# Designing a minibinder for an archaeal ribosome biogenesis protein

The target is a ribosome biogenesis protein from a Thermoplasmatota archaeon.

Target sequence: MLTLVLADCEVEVEAENIDSVRSKPEVVHFPLLLSQDSGLAEERELRTILHTRDGKIFQFESDAYIPDSLEKFKKLLIEATKGNTTPEGVRVFEKGLIETLDEQFGKKIVMTPKGGKEDPTDIFSRAEDYVVVIGGFRKGDFESPVYEWAEKQVSISDRLMKPWSVTAEILVGYRYCSFE

Starting binder: GEDEDEDEEEEEEELEEFYEEQGEEFKEILAELEKEGKPEVYREIRKLFFRAAKKRGVEEYFEDN

Modelled complex:
Amino acid sequence: MLTLVLADCEVEVEAENIDSVRSKPEVVHFPLLLSQDSGLAEERELRTILHTRDGKIFQFESDAYIPDSLEKFKKLLIEATKGNTTPEGVRVFEKGLIETLDEQFGKKIVMTPKGGKEDPTDIFSRAEDYVVVIGGFRKGDFESPVYEWAEKQVSISDRLMKPWSVTAEILVGYRYCSFE
Amino acid sequence: GEDEDEDEEEEEEELEEFYEEQGEEFKEILAELEKEGKPEVYREIRKLFFRAAKKRGVEEYFEDN
Repeated sequence: MLTLVLADCEVEVEAENIDSVRSKPEVVHFPLLLSQDSGLAEERELRTILHTRDGKIFQFESDAYIPDSLEKFKKLLIEATKGNTTPEGVRVFEKGLIETLDEQFGKKIVMTPKGGKEDPTDIFSRAEDYVVVIGGFRKGDFESPVYEWAEKQVSISDRLMKPWSVTAEILVGYRYCSFE
Repeated sequence: GEDEDEDEEEEEEELEEFYEEQGEEFKEILAELEKEGKPEVYREIRKLFFRAAKKRGVEEYFEDN
């Protein structure tokens, strides 16, 4: 099983802040469309977690539906944090990122340009479970202490890659990795 | 209704730039995978992006023309 975590995401889920200059919900919306429409999600082998910079945890199970509309996705995030209607397979928590990560089962990996370079299909084994942290931001570095949490730091390219690209590479890399 | 101002046009332009950037990075990834000779990975990544792009109505930014 793969637990994919978009951490320190460039999104603020309060209604007055979600469209501010510091909040880019499109940066996390597209990776979620990738993850929830993936073969891993179809196989029930995927959990996706968002950690927002304003301190929310959104947990999406494999069968969670993500709205195609960015506007409806923004409303989903806002309403879920108010304790209103939440789609099936979506849960929201106000807990720290590291506490959340430690509750997940699997080998602890952080994706970073500073890591050891590996081909995505070589990172994983289908015999193992993984918790993989990706930056949910286009620029900068993690604000959370994910480097201390991780057992391994991995890079998949010498180029700076955005969250949606790293997400796709990890989803496909895990799905097509060997059982060895 | 009263929520539509000049801000809506500015947001649309920012989203267009966002998807242009995504499309360029996607094409670079596919070119690299093709060079590496990984047809299964190439095909699945391409499929994932196009499905998401279709849901967003932005597939033109991901097409190789």

All structures and binding changes here are computed predictions, not measurements.

## 1. Lys38 to Arg and Leu48 to Ile

Problem: Do the binder edits Lys38 to Arg and Leu48 to Ile cost any predicted binding?

Solution: Yes, a great deal, so the starting design remains the current lead. Lys38 forms a salt bridge with target Asp119, and Leu48 rests against target Leu34 and Ser38. The candidate cannot be placed reliably on the target, so its new contacts are unknown. Arginine keeps the charge, while isoleucine branches closer to the backbone and may fit poorly, but neither edit is isolated.

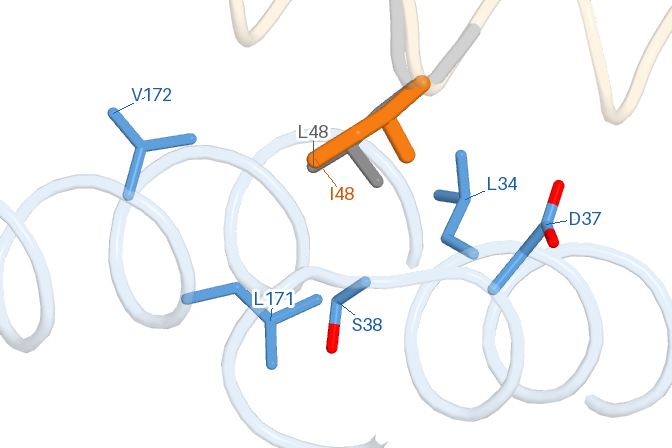
Leu48 to Ile near target Leu34 and Ser38, with the old side chain gray, the new one orange and target residues blue. These views use one predicted model apiece and draw its polar contacts as dashes; a bond that most other predictions lack is treated as absent in the text.

## 2. Glu25 to Val and Glu28 to Tyr

Problem: Say we build in Glu25 to Val and Glu28 to Tyr. Should we expect gain, loss or no real change?

Solution: A large predicted loss, and the current lead stays. In the binder's first helix, Glu25 hydrogen-bonds to target Trp164, Ser165 and the Lys162 backbone, while Glu28 pairs with target Arg159. No dependable binding arrangement emerges for the candidate. Valine's side chain cannot hydrogen-bond and tyrosine lacks the charge, so either could be responsible.

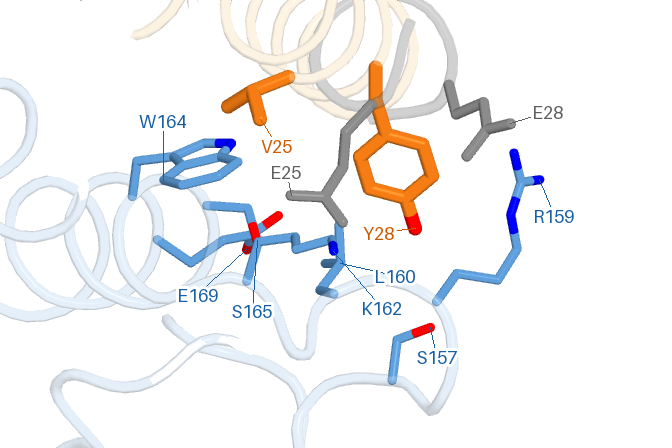
Glu25 to Val and Glu28 to Tyr near target Arg159, Lys162, Trp164 and Ser165.

## 3. Phe49 to Met

Problem: Determine whether predicted binding rises after Phe49 to Met.

Solution: No, it falls, and the edit is dropped. From the second helix, Phe49 reaches target Phe30, Leu34, Trp164 and Ala168. Methionine keeps Leu34 and Ala168 but loses the aromatic partners, suggesting that this hydrophobic patch needs a broad ring. A new salt bridge from binder Glu14 to target Lys24 does not compensate.

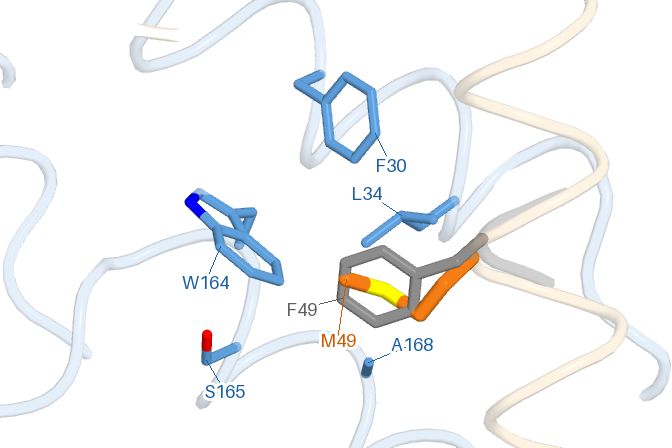
Phe49 to Met among target Phe30, Leu34, Trp164 and Ala168.

## 4. Glu11 to Val and Lys55 to Ile

Problem: Predicted gain, loss or no change from Glu11 to Val with Lys55 to Ile?

Solution: Loss, so neither is kept. Val11 removes a charge close to target Asp19 and Glu71 and touches target Val21, which looks helpful. Ile55, however, keeps the contact with target Asp68 while giving up lysine's salt bridge to target Asp37. Binder Arg56 also loses its hydrogen bond to the Asp68 backbone. Removing a positive charge beside an acidic patch is a plausible cause, though unproven.

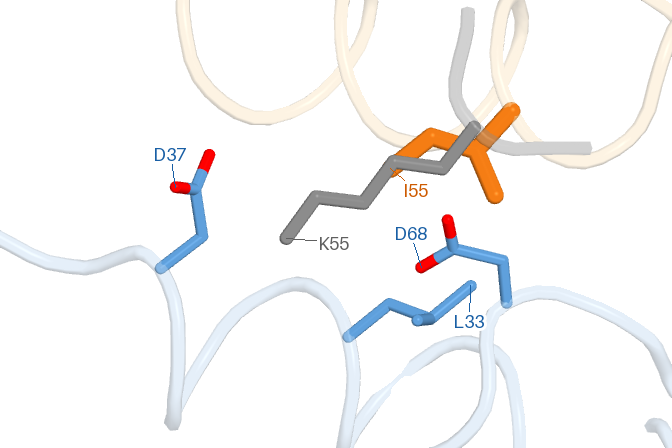
Lys55 to Ile beside target Asp37 and Asp68.

## 5. Phe18 to Leu and Arg56 to Leu

Problem: Is the candidate with Phe18 to Leu and Arg56 to Leu a predicted improvement over the current lead?

Solution: Yes, and it becomes the current lead. Leu18 keeps target Glu26 and Trp164, trading Val27 for Arg138. Leu56 gives up arginine's hydrogen bond to the target Asp68 backbone but still lies against target Phe30 and Leu33. Leucine may suit that oily surface because it covers it without burying a charge, although the credit belongs to the pair.

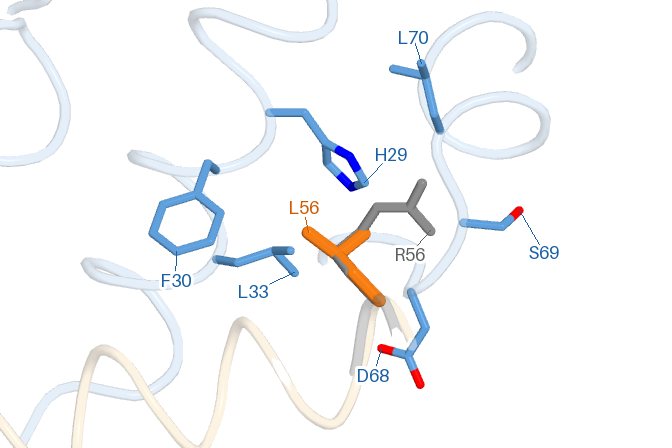
Arg56 to Leu near target Phe30, Leu33 and Asp68.

## 6. Glu25 to Ile and Leu48 to Val

Problem: Is there a predicted price for Glu25 to Ile with Leu48 to Val?

Solution: Yes, a steep one, and both are discarded. Glu25 hydrogen-bonds to target Trp164 and Ser165, and Leu48 touches target Ser38. The candidate's position is too uncertain to assign new contacts. As in candidates 1 and 2, residues branched at the beta carbon enter these positions. Such residues favor helices less, but lost hydrogen bonds or altered packing could also explain the result.

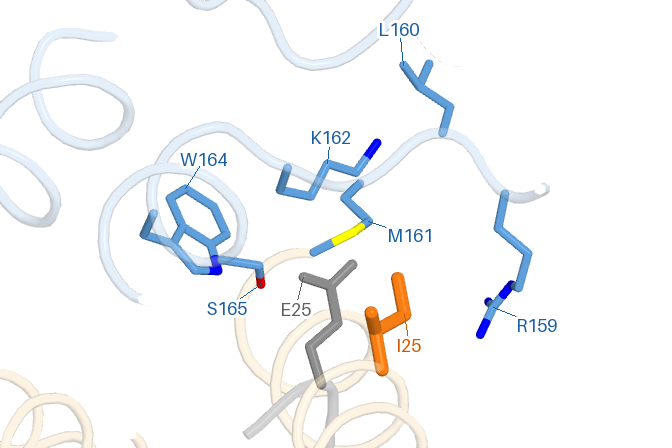
Glu25 to Ile near target Lys162, Trp164 and Ser165.

## 7. Gln22 to Ile

Problem: Suppose we introduce Gln22 to Ile. Does predicted binding gain, lose or hold?

Solution: It gains, and this candidate becomes the current lead. Both side chains sit against target Phe30 and Trp164. Isoleucine probably suits these rings better because it offers hydrocarbon in place of a polar amide. Nearby, binder Tyr19 regains the contact with Phe30 that it lost in candidate 5, and binder Glu25 and Glu28 reach target Leu160. Binder Glu32 loses its salt bridge to target Arg159.

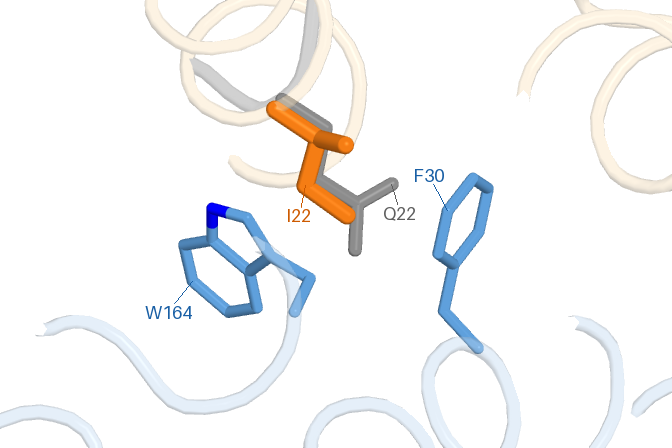
Gln22 to Ile against target Phe30 and Trp164.

## 8. Glu14 to Tyr and Phe26 to Leu

Problem: Determine whether Glu14 to Tyr with Phe26 to Leu raises predicted binding.

Solution: No, it stays flat, and the current lead stands. Glu14 only grazes target Lys24, whereas Tyr14 leans on target Glu26 and hydrogen-bonds to it. Binder position 26 has no lasting target contact with either side chain. The added contacts bring no evident benefit.

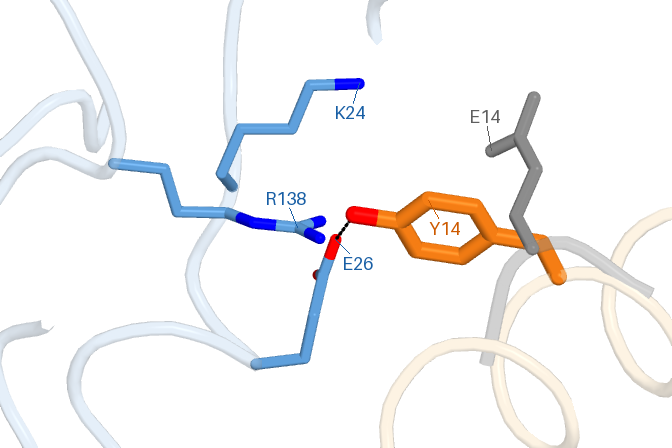
Glu14 to Tyr near target Lys24 and Glu26.

## 9. Glu25 to Asn and Lys38 to Arg

Problem: What is predicted for Glu25 to Asn with Lys38 to Arg: gain, loss or no change?

Solution: No real change, so neither is adopted. Asn25 keeps the hydrogen bond to target Trp164 but loses Leu160, Lys162 and Ser165. In the binder's loop, Arg38 retains the salt bridge to target Asp119 and adds a hydrogen bond to target Thr121. Unless these effects cancel, position 25 may need polarity more than charge. Arginine's acceptance here also shifts suspicion in candidate 1 toward Leu48 to Ile.

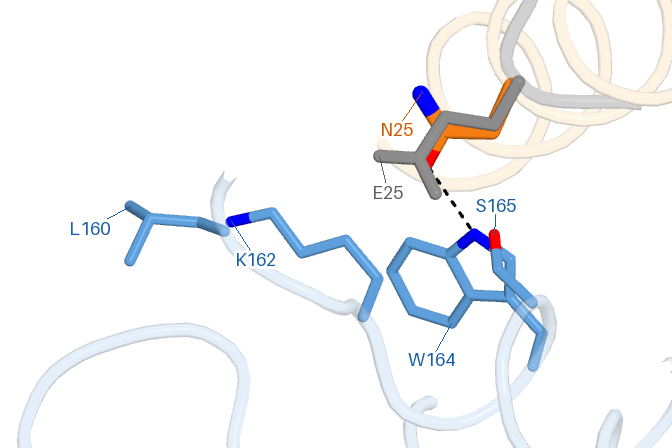
Glu25 to Asn near target Lys162, Trp164 and Ser165.

## 10. Glu14 to Tyr

Problem: Does Glu14 to Tyr alone improve on the current lead's predicted binding?

Solution: No, it is on par and is set aside. In place of a faint contact with target Lys24, tyrosine rests on target Glu26 and hydrogen-bonds to both it and target Arg138. Such bonds may merely replace ones these charged residues would make with water.

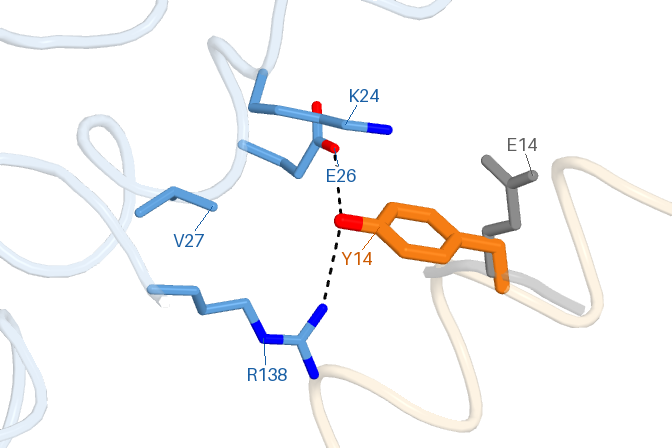
Glu14 to Tyr near target Lys24, Glu26 and Arg138.

## 11. Lys55 to Arg

Problem: Does Lys55 to Arg cost anything in predicted binding?

Solution: No, binding is expected to hold, and the current lead keeps lysine. Arginine preserves the salt bridge to target Asp37, forms another with Asp68, and hydrogen-bonds to target Tyr65 and the Ile66 backbone. Together with candidate 4, this suggests that positive charge matters more here than a richer network of bonds.

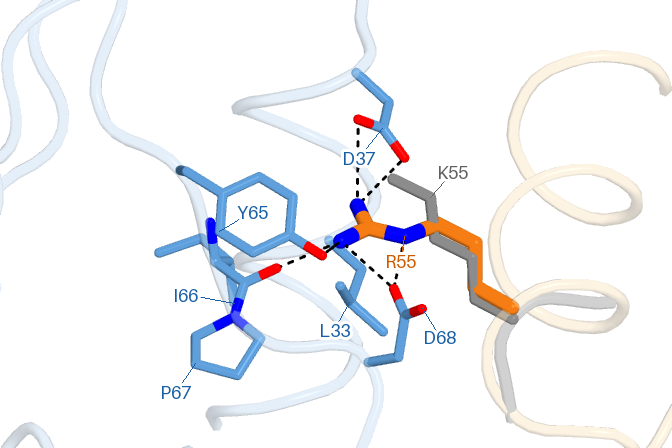
Lys55 to Arg near target Asp37, Tyr65, Ile66 and Asp68.

## 12. Ile45 to His and Phe49 to Trp

Problem: Say we combine Ile45 to His with Phe49 to Trp. Is the forecast gain, loss or no real change?

Solution: No real change, and the current lead stays. His45 keeps target Glu169 and Val172, adding contact with Ala168 and a hydrogen bond to Glu169. Trp49 keeps target Phe30, Leu34 and Ala168 and extends to Trp164 and Ser165, consistent with a preference for a ring. Offsetting changes may include binder Tyr19 leaving target Phe30 and binder Lys47 approaching the like-charged target Arg175.

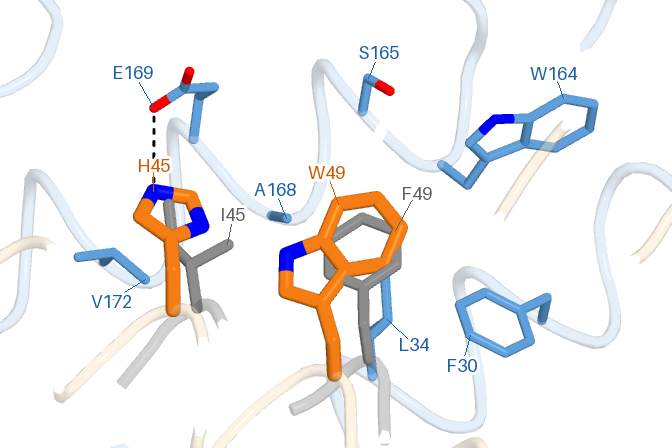
Ile45 to His and Phe49 to Trp near target Phe30, Trp164, Ala168 and Glu169.

## 13. Leu56 to Phe

Problem: Determine whether predicted binding rises with Leu56 to Phe.

Solution: No, it falls, so leucine stays. Phenylalanine keeps target Phe30 and Leu33 and adds His29. However, binder Ala52 loses Leu33, and binder Glu25 and Glu28 lose target Leu160, even as some other contacts form. The rigid ring may nudge the binder out of its preferred fit.

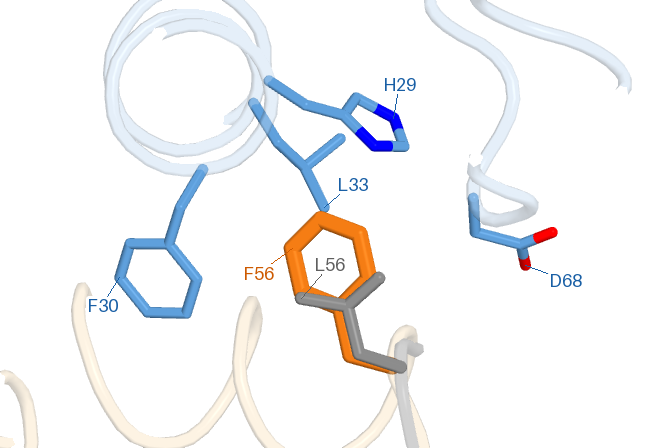
Leu56 to Phe beside target His29, Phe30 and Leu33.

## 14. Glu32 to Tyr

Problem: Expected gain, loss or no change from Glu32 to Tyr?

Solution: No change to speak of, and the edit is not retained. Glu32 has no consistent partner in the current lead, and tyrosine only brushes target Asp119. Binder Glu36 no longer sits near that like charge, to no apparent advantage. Position 32 seems peripheral.

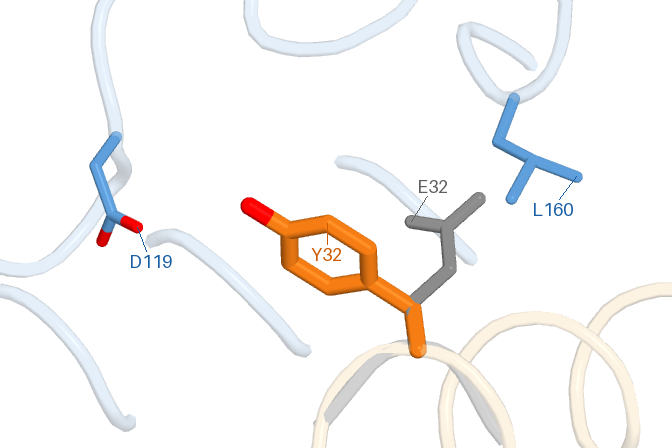
Glu32 to Tyr near target Asp119 and Leu160.

## 15. Leu18 to Ile and Phe26 to Leu

Problem: Is Leu18 to Ile with Phe26 to Leu a predicted step up from the current lead?

Solution: No, it is about level, and neither edit carries forward. Ile18 meets target Glu26, Arg138 and Trp164 just as leucine does, and binder position 26 again has no stable partner. Position 18 appears to accept either shape.

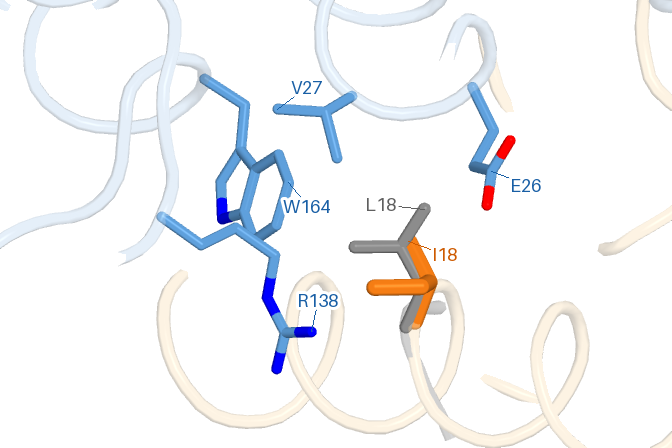
Leu18 to Ile near target Glu26, Arg138 and Trp164.

## 16. Glu21 to Leu

Problem: Does Glu21 to Leu sacrifice any predicted binding?

Solution: No, it holds, and the current lead is unchanged. Glu21 forms salt bridges with target Arg138 and Lys162 and touches Trp164. Leucine gives up the bridges but lies against Lys162 and Trp164, while binder Glu32 regains target Arg159. These changes may balance, or the original bridges may contribute little.

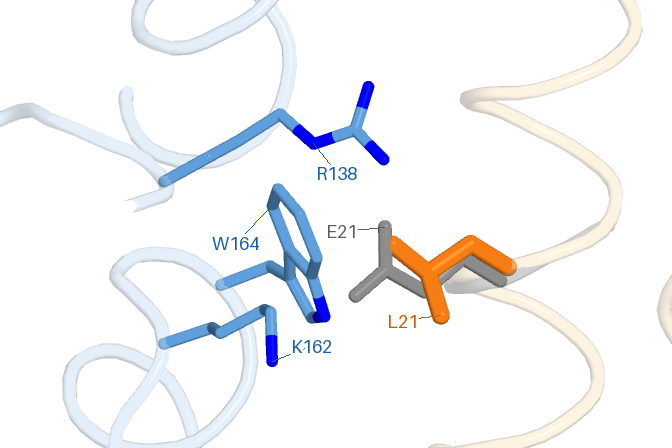
Glu21 to Leu among target Arg138, Lys162 and Trp164.

## What this target wants from a binder

The best design is candidate 7, which carries Phe18 to Leu, Gln22 to Ile and Arg56 to Leu. It is predicted to bind far better than the start, with a confidently modelled interface.

Final binder: GEDEDEDEEEEEEELEELYEEIGEEFKEILAELEKEGKPEVYREIRKLFFRAAKKLGVEEYFEDN

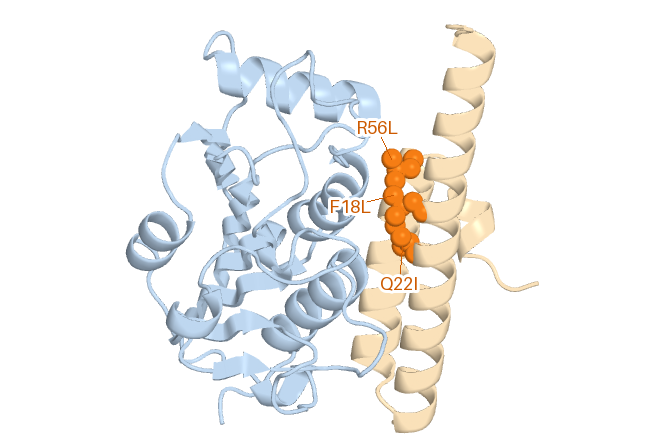
The final complex, with the target pale blue, the binder pale orange and side chains that differ from the start as orange spheres.

The predictions favor well-fitted hydrophobic side chains over target Phe30, Leu33, Leu34 and Trp164. On the binder, that means isoleucine at 22, an aromatic ring at 49, leucine at 56, and leucine or isoleucine at 18. Methionine at 49 and phenylalanine at 56 each lower predicted binding on their own.

Around this core, the predictions favor a hydrogen-bonding side chain at binder position 25 for target Trp164, lysine or arginine at 55 for target Asp37, and leucine at 48. Valine or isoleucine at 25 or 48, and isoleucine at 55, are best avoided, though each is tested only alongside another edit. The edits tried at binder positions 14, 21, 26 and 32 make little predicted difference, and extra hydrogen bonds alone do not promise a better design.